# Designing a minibinder against flagellar protein FlgN

The target is flagellar protein FlgN from Eubacteriales.

Target sequence: MRSNRQDRCEGMPMNSNNSVYVRMMVDVLKRKEKILQQILEQTKEQEVILKQEDVDYDRFQELLDEKGRQIDELNQIDEGFDALFKKVEKEITVHKKNYLTEIVTMQKLISAVSDLGLRIQALEAQNSERFKIYLASKRKQIHDYHVNSQTASRYYQNMANSHRPEQSYYFNEKQ

Starting binder sequence: MTKEELLEAAKELKKAFEEEIDEDDEPEIVALMKRTLEFAKKAVEVVKALKGNSFSYEEQIKFLEALIKQVYIIFKILFGN

Here is the predicted structure of the unmutated complex.
Amino acid sequence: MRSNRQDRCEGMPMNSNNSVYVRMMVDVLKRKEKILQQILEQTKEQEVILKQEDVDYDRFQELLDEKGRQIDELNQIDEGFDALFKKVEKEITVHKKNYLTEIVTMQKLISAVSDLGLRIQALEAQNSERFKIYLASKRKQIHDYHVNSQTASRYYQNMANSHRPEQSYYFNEKQ
Amino acid sequence: MTKEELLEAAKELKKAFEEEIDEDDEPEIVALMKRTLEFAKKAVEVVKALKGNSFSYEEQIKFLEALIKQVYIIFKILFGN
């Protein structure tokens, strides 16, 4: 009667709940590493997009949206890791020698995750700077348009001060 | 969590490892503790390098928070806290 519940789980051959939970902690860190590898590749694609003369904003936004969903999954993974640790905290801390392989693997995975995060952060910083340079160029185009509008405004001020107006391009938008 | 709070958390974790490592412990445990300490040091550097003007600043904050917690979990395992 009681043994039938376990057969429905599949893919978990371990008989000890503690060993299963510790292995699951390793597995969720492996999944975290995989997701960060995907985010790194997407961030590299964003770098390529921002290096183009014509920035494909639709594709850039698609990548932002996908990265957002993957970050939500990372948050769920991190919550799952915390929950698994709480289930095995006493066992793994008191009997750590029984789990040295898993502890070493987790430390290596946390190291790999940190390195991926550092690489992503560096690319995000570069992408942010490229985006700011692009916006500054676009603001220069708007600024040059605004300077032309101020020239027309100066003609208005000359008229208001009884100075003879030399140009009335403000009304005709002549270039 | 703010960048300043993360930095404090990372520094406290580094300090906790520095204070708890016992060179007379089993060699495999000492080696693991020292590797994890180098990690806590790196976490401090990563938090210091975080720039507020990046595209994903808030996501980077959440990532670093989770990373620090996971390094702290390794600390708790190794020192029984």

All structures and binding outcomes here are computed predictions, and none has been checked by experiment.

## Trial 1: I74P

The sequence containing I74P is predicted to bind the target more loosely than the starting design. In binder helix 3, I74 rests against target I110. Proline keeps that contact and adds target Q107, but the binder shifts, and its E26 loses a salt bridge to target K97. Proline cannot donate a backbone hydrogen bond, so it probably distorts the helix. The edit is dropped.

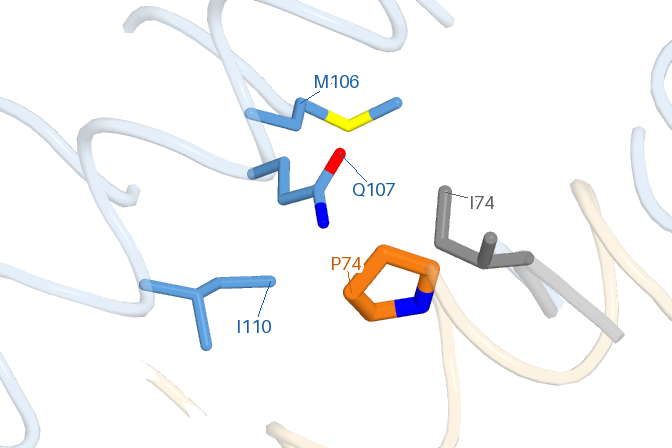
I74P beside target M106, Q107 and I110, with the old side chain in gray, the new one in orange and target residues in blue. Here and below, any dashes link polar atoms that lie close in one sampled model; only those that persist from model to model count as bonds in the text.

## Trial 2: K62T

What K62T does to predicted binding, relative to the best design so far, is essentially nothing. Lysine and threonine at this helix 3 position both only graze target N75, so the long, charged side chain seems to contribute little. The binder keeps K62.

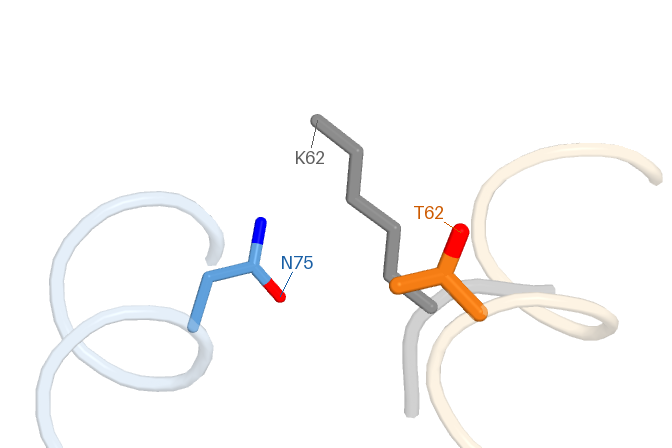
K62T beside target N75.

## Trial 3: E26W/S54K/F63H/K69N

With E26W/S54K/F63H/K69N, binding is expected to be severely compromised. The variant cannot be placed reliably on the target, so only the old contacts offer clues. Binder loop residue E26 pairs with target K97, and F63 in helix 3 lies against target L36, V113 and G117. Binder S54, in a loop, and K69, in helix 3, merely brush target S128 and D82.

Putting a polar histidine into a nonpolar patch is a plausible cause, as is removing the salt bridge, but the effects cannot be separated. None of the edits is kept.

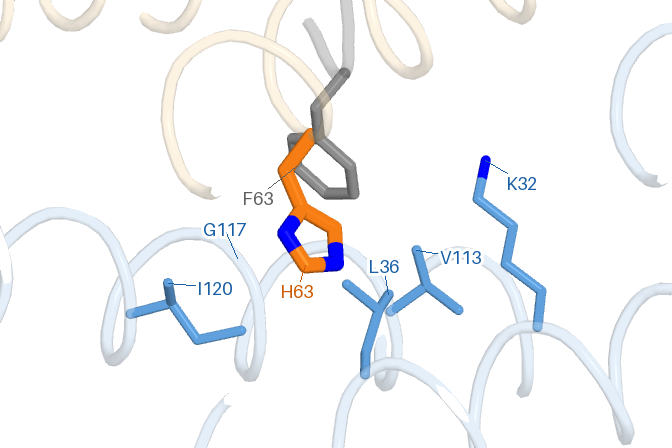
F63H, with the variant laid onto the earlier design's pose, near target K32, L36, V113, G117 and I120.

## Trial 4: K42E

Set against the best design so far, K42E is equivalent in predicted binding. K42 in binder helix 2 forms a salt bridge with target D115, whereas glutamate finds no lasting partner. Elsewhere, binder I29 picks up target L100. Since even a charge reversal is tolerated, this bridge appears dispensable. The edit is not carried forward.

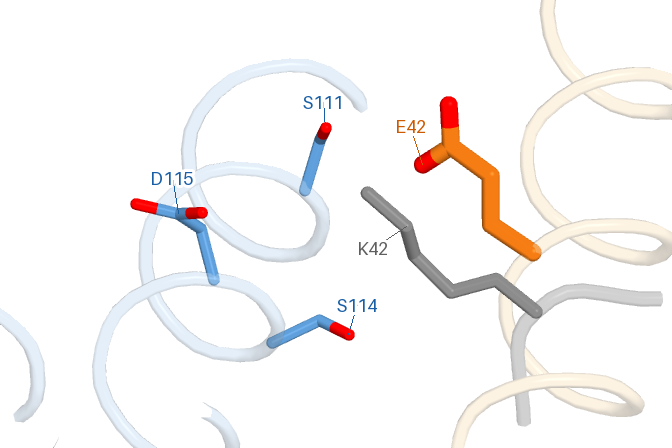
K42E near target S111, S114 and D115.

## Trial 5: E26D/Q60L/V71H/I77Y

The sequence containing E26D/Q60L/V71H/I77Y is modelled as binding more loosely. In the binder loop, the shorter D26 loses target K97. In helix 3, L60 keeps the glutamine's contact with target Q121, while H71 presses more closely on target I110 than valine does and hydrogen-bonds to target S114. Binder Y77 retains target F85 and I92 but trades I103 for T93 and a backbone hydrogen bond with K96.

The binder also shifts, and its V46 leaves target L118. The bulky new rings may displace helix 3, though no edit can be blamed alone. The starting design stays.

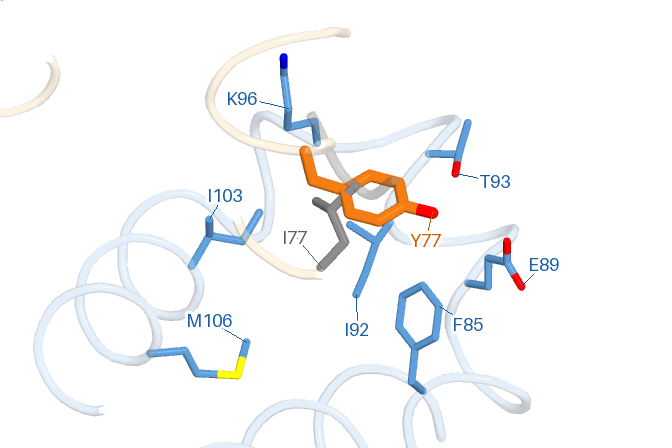
I77Y among target F85, I92, T93, K96 and I103.

## Trial 6: N81H

The effect of N81H on computed binding is negligible. This is the binder's C-terminal loop residue, and neither asparagine nor histidine holds a steady contact with the target, which probably explains the indifference. The edit is set aside.

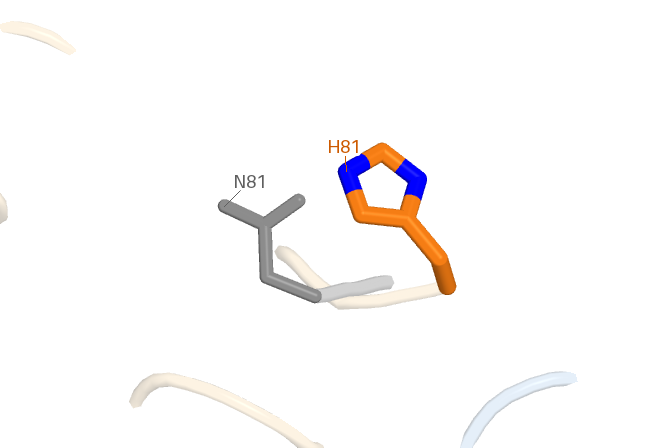
N81H, with the old binder laid onto the new pose and no target residue close enough to draw.

## Trial 7: T36G/N53D/K69S/V71I

If T36G/N53D/K69S/V71I is introduced, binding is predicted to improve greatly. Binder loop residue N53 has a backbone hydrogen bond with target S128, while D53 makes one with target K132 and adds a salt bridge to that lysine. In helix 3, binder V71 hardly reaches target I110, but the larger isoleucine settles against it. Binder positions 36, in helix 2, and 69, in helix 3, remain at the fringe of target Q107 and D82.

Nearby, binder E28 and I29 gain contacts with target L100 and K96, and binder L32 gains a backbone hydrogen bond with target Q107. Binder Q70 loses target I110. The new charge pair and fuller hydrophobic packing are both reasonable explanations, but neither is tested alone. All four edits are carried forward.

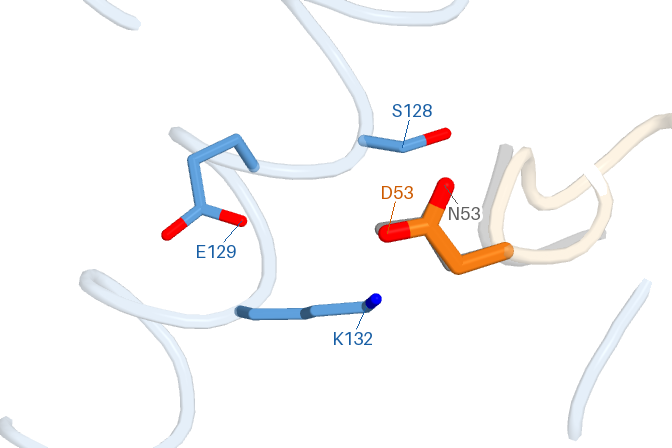
N53D near target S128, E129 and K132.

## Trial 8: F63Q

Compared with the new best design so far, F63Q is far weaker in predicted binding. The phenylalanine ring extends from binder helix 3 to target K32, L36, V113 and G117, and with glutamine no dependable binding position emerges. Target G117 has no side chain, so it likely leaves a hollow beside the leucine and valine that a flat, nonpolar ring fills much better than a flexible amide. This fits the F63H variant too. The binder keeps F63.

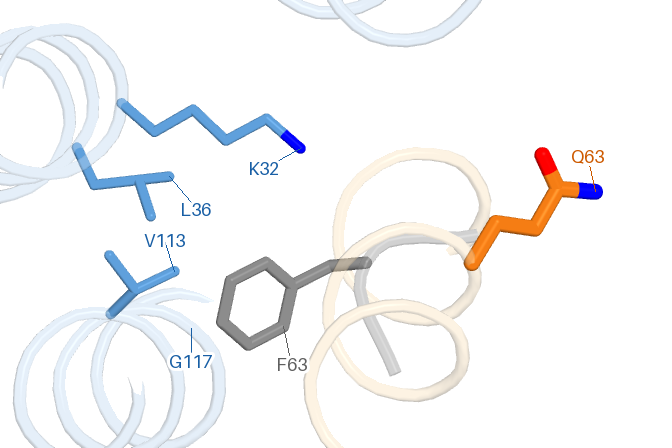
F63Q near target K32, L36, V113 and G117.

## Trial 9: V46L

The sequence containing V46L is predicted to bind more tightly. At this helix 2 position, both residues lean on target L118 and make a backbone hydrogen bond with target Q121. Binder L32 even loses target I103, so the contacts do not explain the gain. One possibility is that leucine suits a helix better than valine, which branches next to the backbone. V46L is kept.

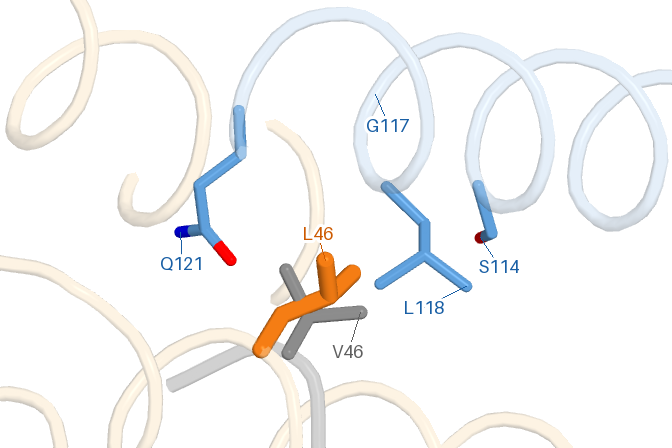
V46L beside target S114, G117, L118 and Q121.

## Trial 10: E28D

What E28D does to modelled binding is reduce it sharply. E28, in binder helix 2, makes only glancing contact with target K97 and L100 in this design, yet the variant has no trustworthy placement. Such light contact does not account for the loss. Aspartate keeps the charge but is shorter and less favorable within a helix, and either property might matter. The edit is rejected.

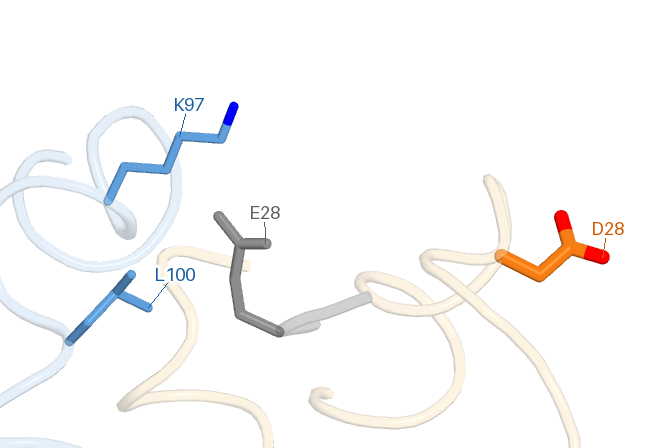
E28D, with the variant laid onto the earlier design's pose, near target K97 and L100.

## Trial 11: L50E/D53L/E59Q/I77M

Making L50E/D53L/E59Q/I77M is expected to compromise binding badly. In the binder loop, E50 loses the leucine's faint contact with target Q121, and L53 exchanges the salt bridge to target K132 for packing against target I120, Q121 and E124. In helix 3, Q59 still meets target I71, and M77 adds target M106 to the isoleucine's partners.

The binder moves, and its L46 and F55 lose backbone hydrogen bonds with target Q121 and S128. Removing the charge pair may release the loop, although the accompanying edits could also be responsible. All are discarded.

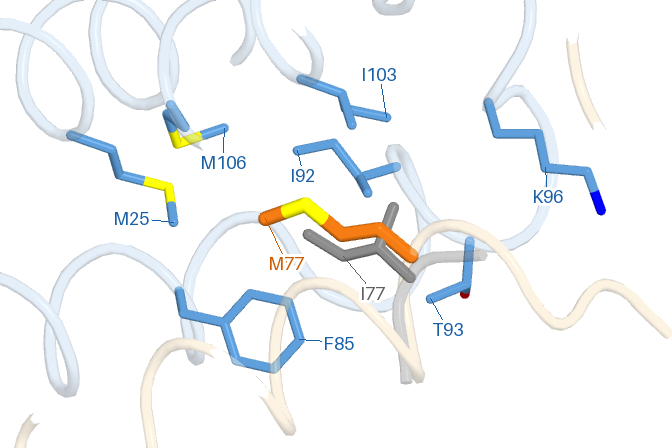
I77M among target F85, I92, I103 and M106.

## Trial 12: F39N

Against the best design so far, F39N is stronger in predicted binding. F39 in binder helix 2 lies across target Q107, I110 and S111. Asparagine keeps the latter two contacts and hydrogen-bonds to the backbone of target Q107. Binder K42 gains a hydrogen bond to target S111 and binder L32 regains target I103, although binder R35 now approaches the like-charged target K108.

This partly polar stretch of the target seems to suit a small amide better than a large ring. F39N is carried forward.

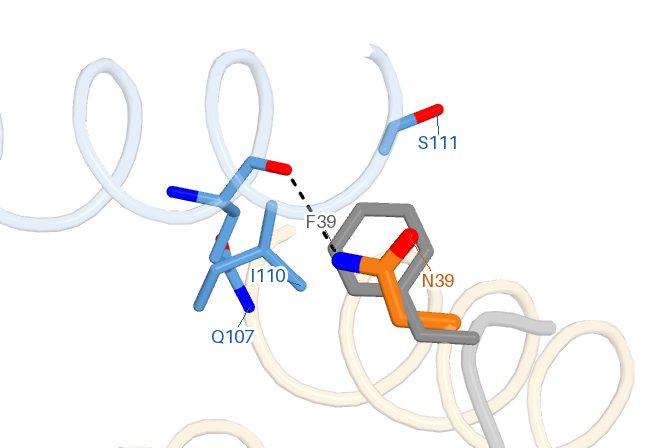
F39N beside target Q107, I110 and S111.

## Trial 13: E59L

The sequence containing E59L is computed to bind about as tightly as the best design so far. In binder helix 3, E59 touches target I71 and F171, and leucine retains only the former, with small contact changes elsewhere. The charge appears unnecessary, but extra hydrophobicity brings no clear benefit. The binder keeps E59.

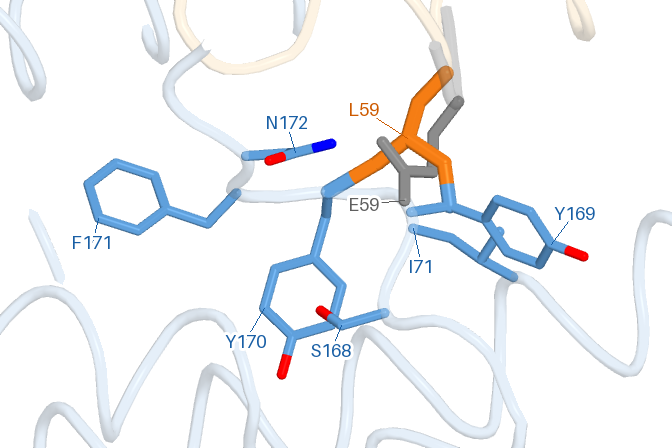
E59L near target I71, Y169, F171 and N172.

## Trial 14: L46A

What L46A does to predicted binding is next to nothing. Binder L46 covers target S114, G117 and L118, while alanine only skims target L118 and Q121. Binder L67 picks up target S114, perhaps compensating. Alanine and leucine both favor helices, so their similar outcomes suggest that leucine's advantage over valine comes from helix stability more than size. L46 stays.

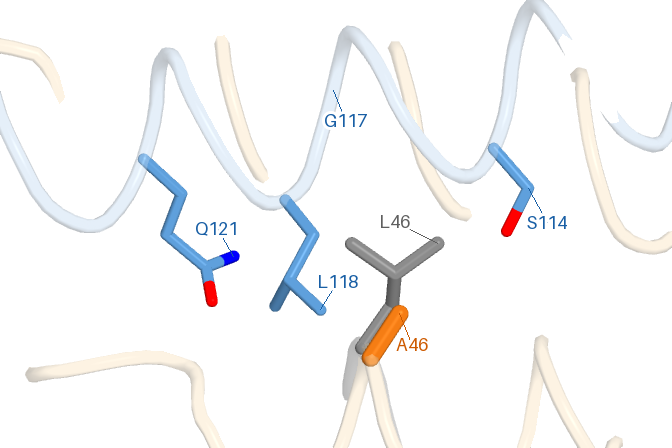
L46A beside target S114, G117, L118 and Q121.

## Trial 15: L32N

If L32N is made, binding is predicted to suffer greatly. L32 in binder helix 2 nestles against target I103 and V104. Asparagine hydrogen-bonds to target Q107 and the backbone of target V104, but gives up I103. The binder shifts, and its E26, E28 and I29 lose target K97, L100 and K96, respectively. The new hydrogen bonds apparently cannot replace a hydrophobic anchor, and the edit is dropped.

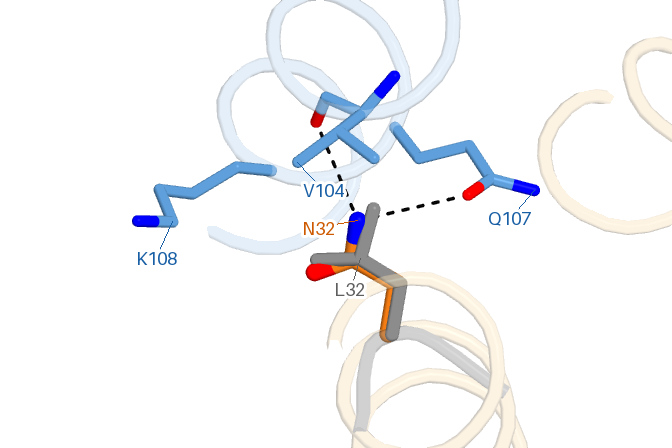
L32N, with the old binder laid onto the new pose, near target V104, Q107 and K108.

## The resulting design

The best design overall carries T36G/F39N/V46L/N53D/K69S/V71I. Its interface is modelled with confidence, and its predicted binding is far better than that of the starting design.

Final binder sequence: MTKEELLEAAKELKKAFEEEIDEDDEPEIVALMKRGLENAKKAVELVKALKGDSFSYEEQIKFLEALISQIYIIFKILFGN

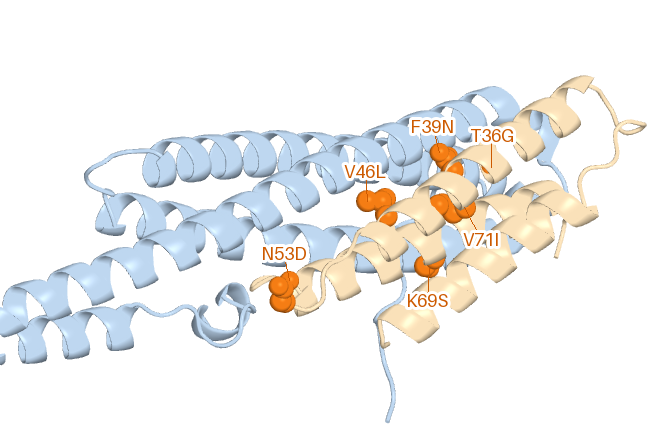
The whole final complex, with the target in pale blue, the binder in pale orange and the side chains that differ from the start as orange spheres.

## What FlgN wants from a binder

The predictions favor nonpolar anchors at binder positions 63 and 32: phenylalanine against target L36, V113 and G117, and leucine against target I103 and V104. Single edits also support glutamate over aspartate at binder position 28, a small hydrogen-bonding amide at 39, and a helix-friendly leucine or alanine at 46.

The favored design also pairs binder D53 with target K132, sets binder I71 against target I110, and rests binder I77 on target F85, I92 and I103. These preferences are less certain, because the positions change only in combined edits. Binder positions 42, 59, 62 and 81 tolerate the substitutions tried.

The predictions argue against polar replacements for either anchor, shortening binder E28, and proline at position 74 in helix 3. They also counsel caution when new contacts come with a displaced binder, since every variant that shifts here is predicted to bind more weakly.